The site considered here, on a dCTP deaminase from Pseudomonadota, poses a mixed chemical problem. Exposed leucine, isoleucine, valine and methionine side chains lie among glutamates, a histidine and an arginine, so a binder must cover nonpolar surface while accommodating charges of both signs.

Target sequence: MILAGPEILELIHSGVIKGAAPEYINGSSLDVRIGDEALIENLNRSAIIDLGAKEQLDMERVKIPAAGMMIHPGEFFMVATQEILDLPDDLSCEFKLRSSAGRAALNHALSGWADPGFYGTLTLEFQNVCQYHRLLVRPGMRLGQLVFHRHASAGEYSYRKRGRYNGQVAVTASMGVA

Starting design, a 71-residue helical minibinder: MMDYEELKKAVEKIAEEVERRDLKDERLIHFVRMGLSYIDSYDEISEEQKKYTLNRIYAYLKNALEELKKQ

In silico complex, binder last:
């Protein structure tokens, strides 16, 4: 069952969602803000990443200043949410791009899903799909929103109990460091 | 480290070579275009982004030179 605004507000008050701004609650979602660090493709390393060997993209960590960071046509970048999730075993969430971000030609490359029992920031993956325009991004911009799903307890399958990762823990942890 | 004017001239020289020789290598063209994009934005970015931008121009220049050798 998708949570509505009052239920999301209770998640904020109870500490399930840390660092959230209650004024960013929508009818059935919560806008989230990007942090002040990005990962961008590192061009100084191997040109080949073996996905079969579970290698990750070789990324360069860049501070996003208050004045902004310019994202050039076609560029892929990663950021983390400012908000921290501490999900109980009966709650999961997904990320959806805001329509204003999609109309600004930001493509969200991956489905953002946080499993029940997940603790941490959510890693977001974007691409500037403009052929001509450079996009200026700043810390705190609301590029997307979280939709929360209440369900039966995950029990033994909870992220907290099984310690599963989405395969991006090192990258996610790095993205979470401001 | 090469300064901005040196980097700009080097990237622009490769861009002229690509055009003059009518080179069709998509990787080479991409690296040149990206280098030129960062060069074009240099006067519009904050001081905090200048060092980062210079490093990106250098990386695209280096990769463009490597691809050019294969032509």
């Amino acid at each position: 069952m998708i949570l509505a605004g009052p239920e999301i507000l209770e998640l904020i008050h109870s500490g399930v969602i840390k660092g959230a701004a209650p004024e960013y609650i929508n009818g059935s979602s919560l806008d989230v803000r990007i942090g002040d660090e990005a990962l961008i493709e590192n061009l100084n390393r191997s040109a080949i990443i073996d996905l079969g060997a579970k290698e990750q993209l070789d990324m360069e960590r860049v501070k996003i200043p208050a004045a902004g960071m310019m994202i050039h046509p076609g560029e892929f970048f990663m950021v983390a949410t400012q908000e921290i999730l501490d999900l109980p075993d009966d709650l999961s969430c997904e990320f959806k791009l805001r329509s204003s971000a999609g109309r600004a030609a930001l493509n969200h490359a991956l489905s953002g899903w946080a499993d029940p029992g997940f603790y941490g920031t959510l890693t977001l993956e974007f691409q500037n799909v403009c052929q001509y325009h450079r996009l200026l991004v700043r810390p705190g911009m609301r590029l997307g929103q979280l939709v929360f799903h209440r369900h039966a307890s995950a029990g033994e399958y909870s992220y907290r109990k099984r310690g599963r990762y989405n395969g991006q823990v090192a990258v996610t942890a790095s993205m979470g460091v401001a | 480290m090469m300064d901005y004017e040196e980097l700009k001239k080097a990237v622009e020289k490769i861009a002229e070579e690509v055009e003059r020789r009518d080179l069709k290598d998509e990787r080479l063209i991409h690296f040149v275009r990206m280098g030129l994009s960062y060069i074009d934005s240099y006067d519009e970015i904050s001081e905090e982004q200048k060092k980062y931008t210079l490093n990106r121009i250098y990386a695209y220049l280096k990769n463009a030179l490597e691809e050019l050798k294969k032509q």

All structures, and all judgments of whether a change helps or harms binding, are computed rather than measured. At the outset, binder helix 2 meets target H72, E75 and R134, while helix 3 lies along target I40, L43, V62, P65 and M69. Each step makes several substitutions together in the current lead, initially the starting design.

## Step 1: Y52F, Y60R, N63I

In helix 3, binder Y52 rests on target I40, V62 and M69, Y60 covers target L43, and N63 hydrogen-bonds to the L43 backbone. The variant is predicted to bind far more weakly than the current lead and is dropped. It cannot be placed reliably on the target. Putting a charged arginine in place of the ring over a leucine is one plausible cause.

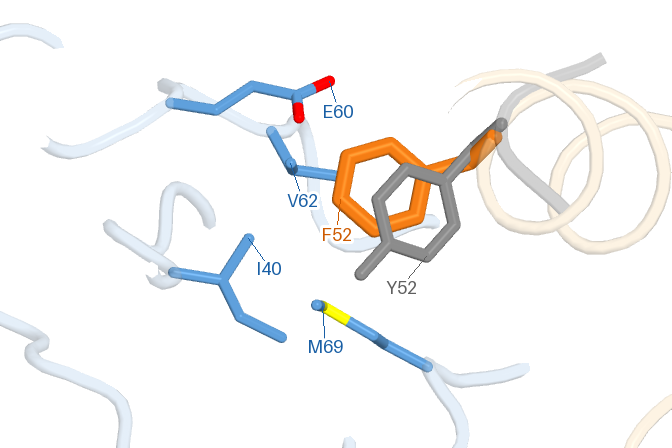
Y52F overlaid on the earlier pose near target I40, V62 and M69, with the old side chain gray, the new one orange and target residues blue. These views use one predicted model apiece and draw its polar contacts as dashes; the text goes by what most predictions agree on, which may be fewer bonds.

## Step 2: M1G, Q49M, Y60W

Binder M1 makes no steady contact, Q49 in helix 3 touches target P65 and M69, and Y60 lies against target L43. The computed verdict is beneficial, and the variant becomes the current lead. M49 and W60 keep the same partners, and G1 stays out of the interface. Binder R56 now also touches target L43 and forms a salt bridge with target E60. Methionine probably suits its nonpolar neighbors better than an amide, and tryptophan offers the leucine a broader ring, but their contributions cannot be separated.

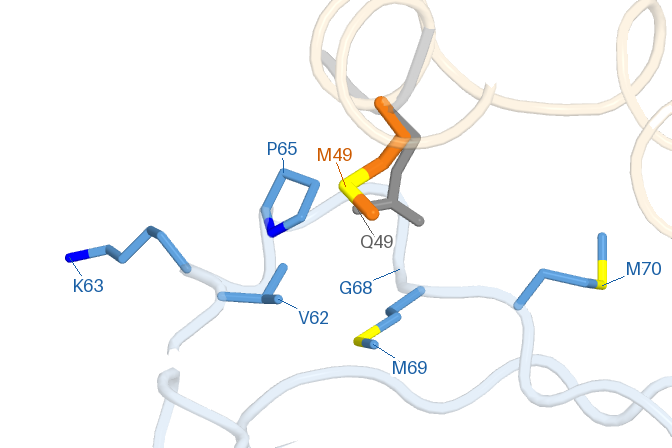
Q49M with target V62, P65, M69 and M70.

## Step 3: D3S, M34I, S41G

Binder D3 has no lasting target contact, while in helix 2, M34 leans on target E75 and S41 on target R134. With these substitutions, predicted binding goes down sharply, and the lead is retained. No dependable complex emerges. Glycine and β-branched isoleucine are poorer helix formers than the residues they replace and may unsettle helix 2.

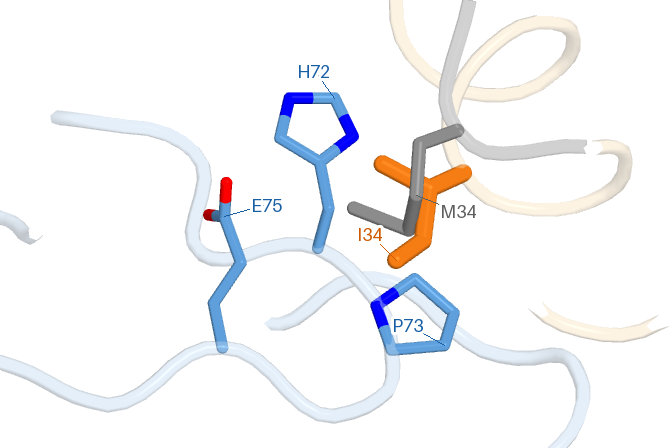
M34I with target H72, P73 and E75.

## Step 4: Y38N, R56G, K62Y

Binder Y38 in helix 2 lies against target H72 and E75 and hydrogen-bonds to the latter. R56 in helix 3 touches target I40 and L43, hydrogen-bonds to the E41 backbone and forms salt bridges with E60 and E75. Binder K62 has no steady partner. The variant is expected to bind much less tightly and is set aside. Its position is uncertain, plausibly because neither asparagine nor glycine can reach across to target E75.

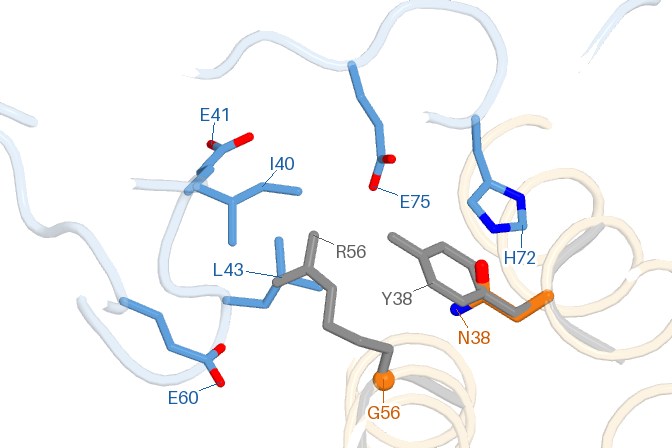
R56G and Y38N overlaid on the earlier pose near target I40, E60, H72 and E75.

## Step 5: Y38F, R56E, N63Y

Binder Y38 and R56 share target E75, and N63 bonds to the backbone of target L43. Together these substitutions greatly decrease predicted affinity, so the lead stands. The model settles on no clear arrangement. Phenylalanine lacks the hydroxyl that bonds to E75, and glutamate at 56 would likely be repelled by target E60 and E75.

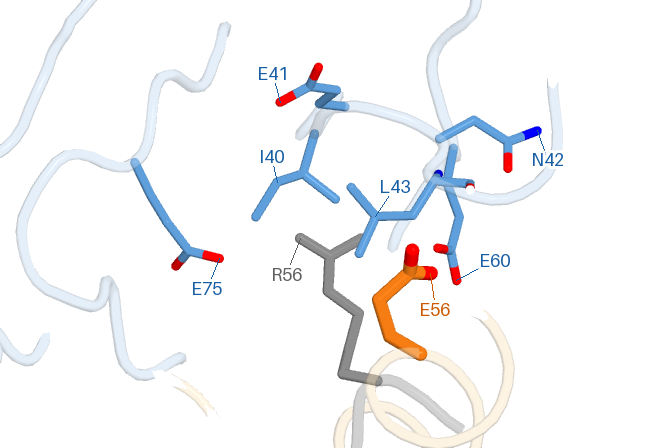
R56E overlaid on the earlier pose near target E41, E60 and E75.

## Step 6: M34S, D40E, E48T

Binder M34 touches target E75, D40 in helix 2 pairs with target R134, and E48 in helix 3 rests on target P65. Once the substitutions are made, the modelled interaction is severely undermined, and they are discarded. The binding geometry is unresolved. The shorter residues at 34 and 48 may lose packing, and glutamate keeps the charge at 40 but could misplace it.

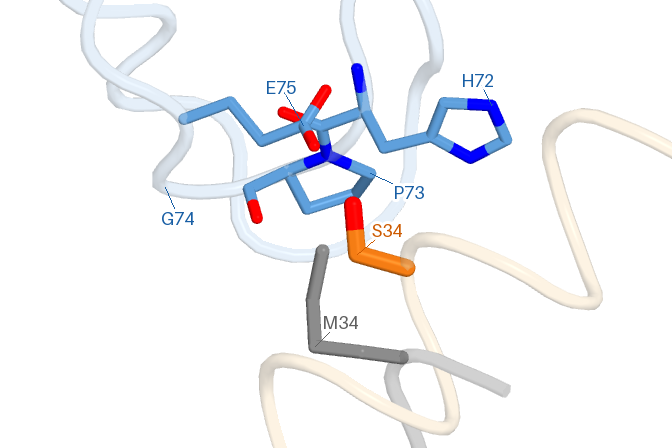
M34S overlaid on the earlier pose near target H72, P73 and E75.

## Step 7: E48D, Y52K, N63S

Along helix 3, binder E48 meets target P65, Y52 covers target V62 and M69, and N63 bonds to the target L43 backbone. This binder is predicted to bind much more weakly than the current lead and is not kept. No trustworthy placement is found. Lysine brings a charge to a nonpolar patch, and the other replacements may be too short to reach their partners.

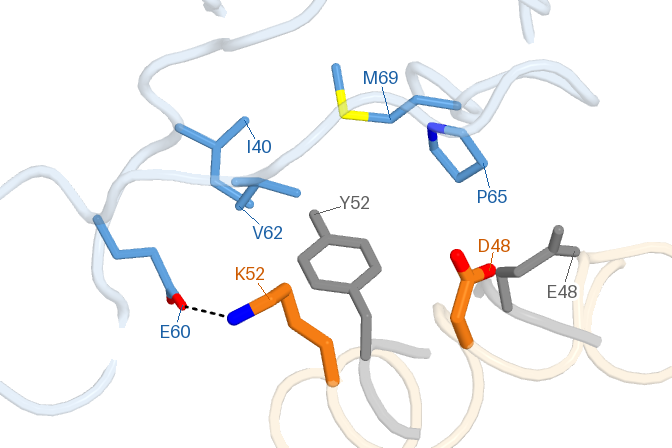
Y52K and E48D with target V62, P65 and M69.

## Step 8: M34Y, E48R, Y52F

Binder M34 contacts target E75, E48 contacts target P65, and Y52 sits on target V62 and M69. The combination is computed to be strongly detrimental, leaving the lead unchanged. The complex is poorly defined. Added bulk at 34 or charge reversal at 48 could be responsible, though the contacts do not single out a cause.

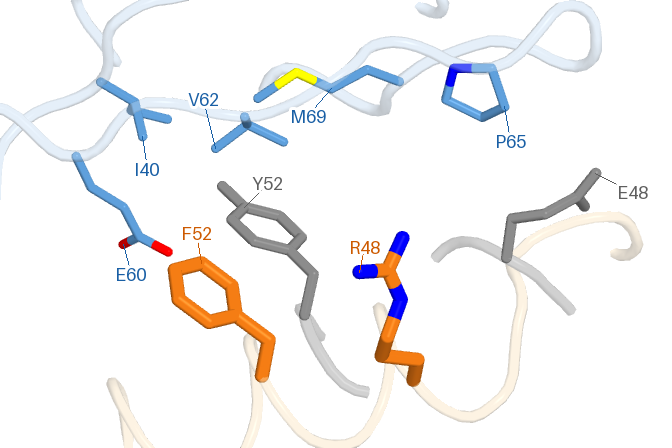
Y52F and E48R overlaid on the earlier pose near target V62, P65 and M69.

## Step 9: Y38S, A59V, W60F

Binder Y38 engages target H72 and E75, while A59 and W60 in helix 3 both touch target L43. Expected binding falls steeply, and the variant is abandoned. Its docking is unreliable. Serine presumably cannot carry its hydroxyl as far as tyrosine does, and a larger residue at 59 with a smaller one at 60 may fit the leucine less well.

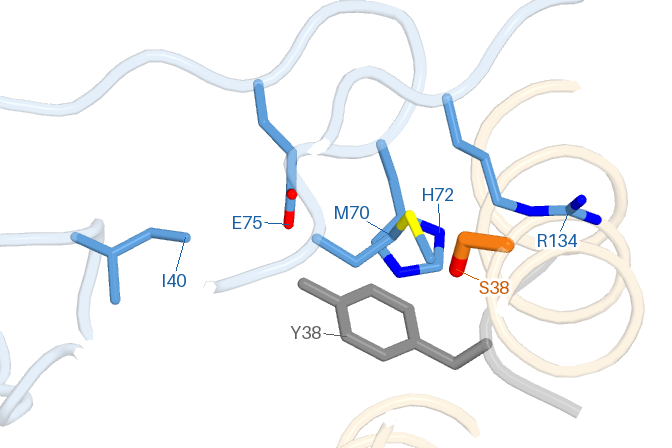
Y38S overlaid on the earlier pose near target H72, E75 and R134.

## Step 10: S37D, I39V, Y52F

Binder S37 in helix 2 hydrogen-bonds to target H72 and R134, also engaging R134 through a backbone bond. I39 has no steady target contact, and Y52 covers target V62 and M69. The variant is predicted to bind far less tightly and is not carried forward. No convincing complex forms in the model. Aspartate might seem suited to a nearby arginine, but it cannot donate a hydrogen bond as serine can. Y52F again accompanies a loss, without having been tested alone.

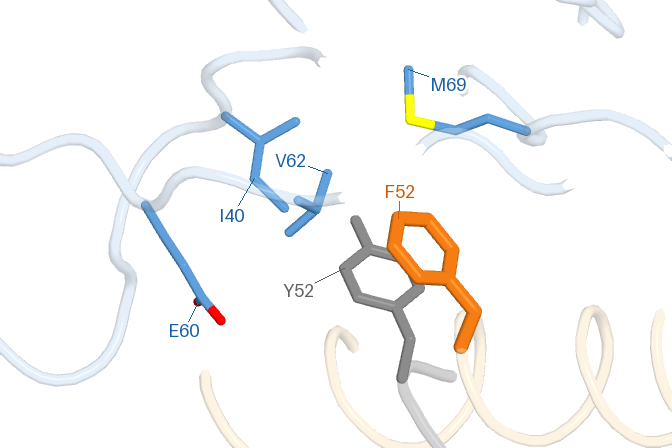
Y52F with target I40, V62 and M69.

## Step 11: S37T, Y52L, N63Q

Binder S37 links target H72 and R134, Y52 lies on target V62 and M69, and N63 bonds to the target L43 backbone. These substitutions decrease computed affinity by a wide margin, and the lead remains. T37 keeps the H72 bond and the backbone bond to R134, but loses the side-chain bond to R134. L52 touches target I40 and V62 but not M69, while Q63 preserves the bond to L43. The lost contacts suggest that shape matters at 37 and 52, beyond general chemical class.

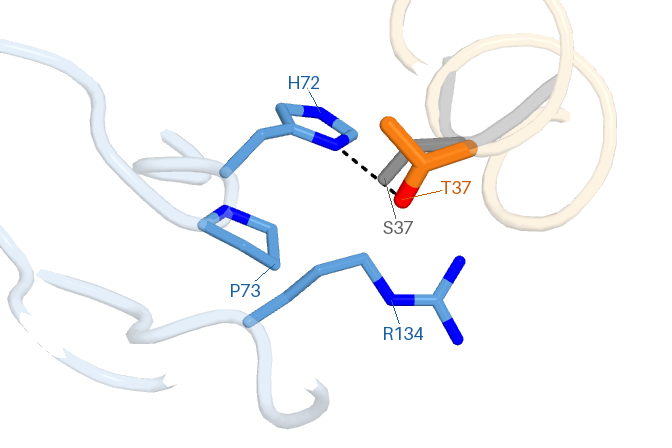
S37T with target H72, P73 and R134.

## Step 12: D22G, I45A, N63L

Binder D22, in a loop, has no steady target contact. I45, between helices 2 and 3, rests on target M70, and N63 bonds to the target L43 backbone. The predicted interaction is strengthened, and this variant becomes the current lead. G22 stays away from the target, A45 only grazes M70, and L63 trades the hydrogen bond for packing against L43. Extending the nonpolar cover from binder A59 and W60 may outweigh the loss of an exposed polar bond. The loop substitutions could also contribute, and similarly nonpolar isoleucine at 63 did not rescue step 1.

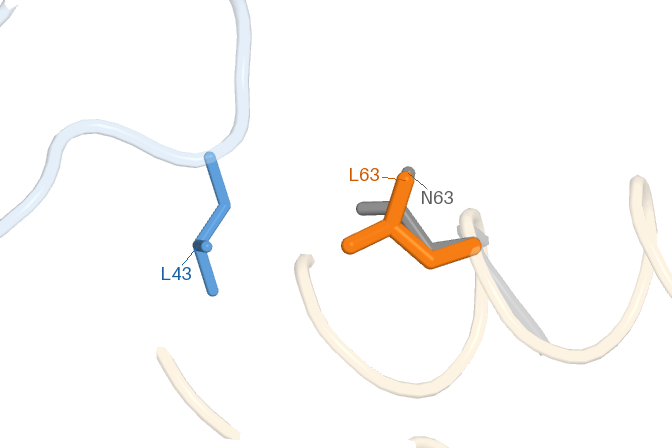
N63L with target L43.

## Step 13: Y38S, S41R, S46V

Binder Y38 engages target H72 and E75, S41 now touches target M70 and R134, and loop residue S46 brushes target P65, A67 and G68. The variant is expected to bind far more weakly and is dropped. Its orientation cannot be established. Beyond the loss of the tyrosine, arginine at 41 would likely crowd and repel target R134.

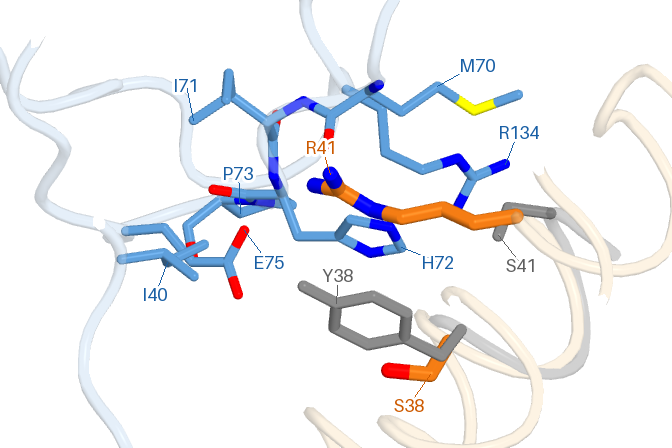
S41R and Y38S overlaid on the earlier pose near target M70, H72, E75 and R134.

## Step 14: E48S, R56K, L63A

Binder E48 touches target P65, R56 spans target I40, E41, L43, E60 and E75, and L63 lies on L43. The computed verdict is highly detrimental, so the lead is kept. S48 scarcely reaches P65, and A63 loses its contact. K56 retains only the bond to the E41 backbone. Binder D40 gains a backbone bond to target R134, but S37 loses its side-chain bond there. Positive charge alone seems insufficient at 56, where arginine's broad guanidinium group can serve several partners at once.

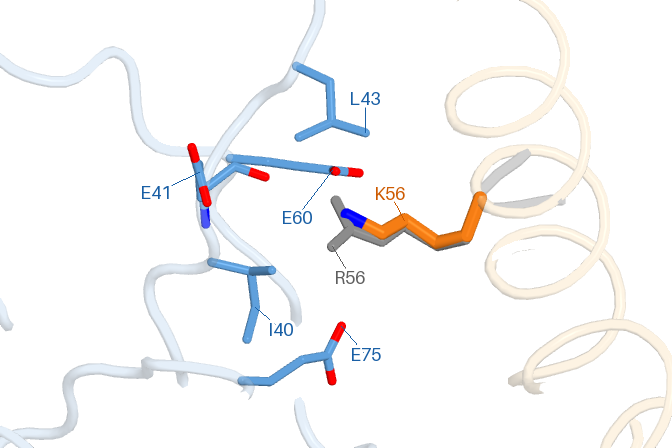
R56K with target I40, E41, L43, E60 and E75.

## Step 15: S41N, E48D, R56L

Binder S41 sits against target M70 and R134, E48 against target P65, and R56 pairs with target E60 and E75. Predicted binding drops markedly, and the variant is set aside. The model gives no firm placement. Leucine might suit target I40 and L43, but it offers nothing to the glutamates or the E41 backbone.

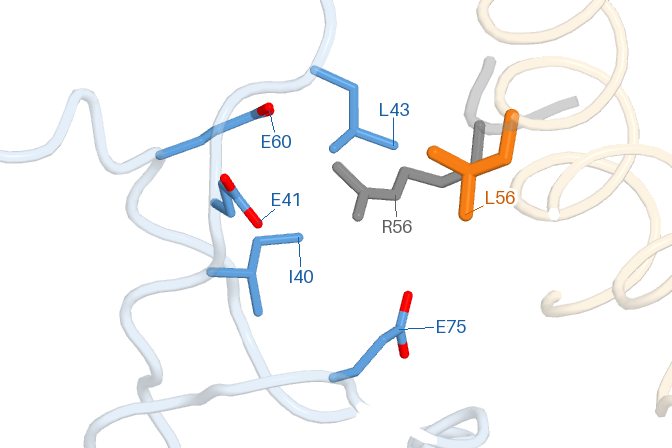
R56L overlaid on the earlier pose near target I40, L43, E60 and E75.

## Step 16: D40Y, E44I, E48K

Binder D40 forms a salt bridge with target R134, E44 in helix 2 skims target M70, and E48 touches target P65. The variant is modelled as binding much less tightly and is not adopted. I44 packs against M70 and K48 still meets P65, but Y40 makes only glancing contact with R134, and binder S41 no longer rests on that arginine. The added packing probably cannot offset the weakened hold on R134.

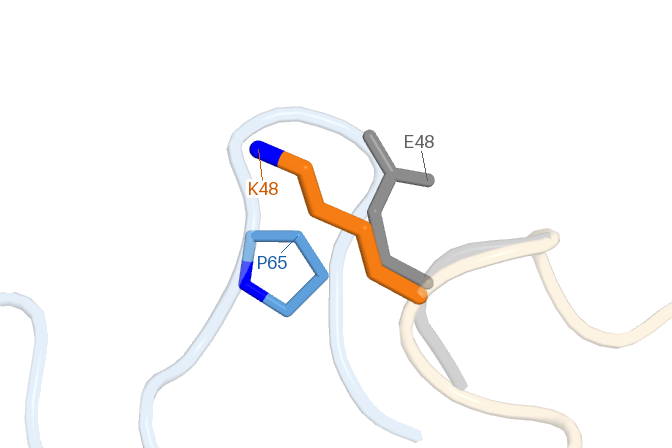
E48K with target P65.

## What the predictions favor

The best design overall comes from step 12 and carries M1G, D22G, I45A, Q49M, Y60W and N63L. It is predicted to bind far better than the starting design, with a confidently modelled interface.

Final sequence: GMDYEELKKAVEKIAEEVERRGLKDERLIHFVRMGLSYIDSYDEASEEMKKYTLNRIYAWLKLALEELKKQ

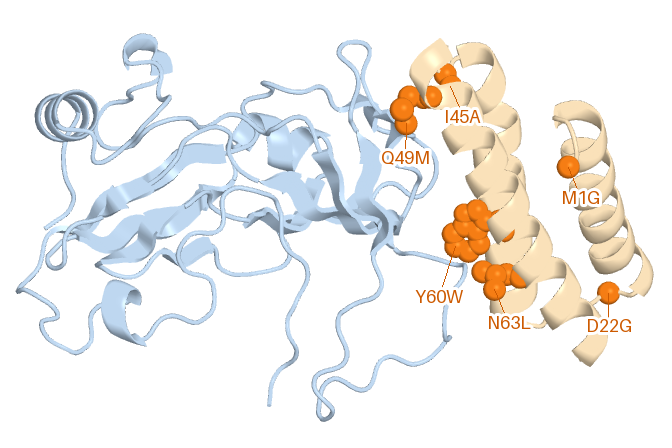
The final complex, with the target pale blue, the binder pale orange and side chains that differ from the start as orange spheres.

Because no substitution is tested alone, these preferences are inferences. At the polar center, the predictions favor arginine at binder 56, reaching target E60, E75 and the E41 backbone, with tyrosine at 38 and methionine at 34 also meeting E75. Around target H72 and R134, they favor small serines at binder 37 and 41 and aspartate at 40.

On the nonpolar patches, they favor alanine, tryptophan and leucine at binder 59, 60 and 63 around target L43. Methionine at 49 and tyrosine at 52 cover target V62, P65 and M69, with glutamate at 48 alongside P65. A large side chain at binder 45 appears dispensable.

The predictions argue against replacing binder R56, Y38 or Y52, even with close relatives, against introducing charge over the nonpolar patches, and against giving up the acidic partner of target R134. The favored design keeps its polar network intact and adds nonpolar surface along helix 3.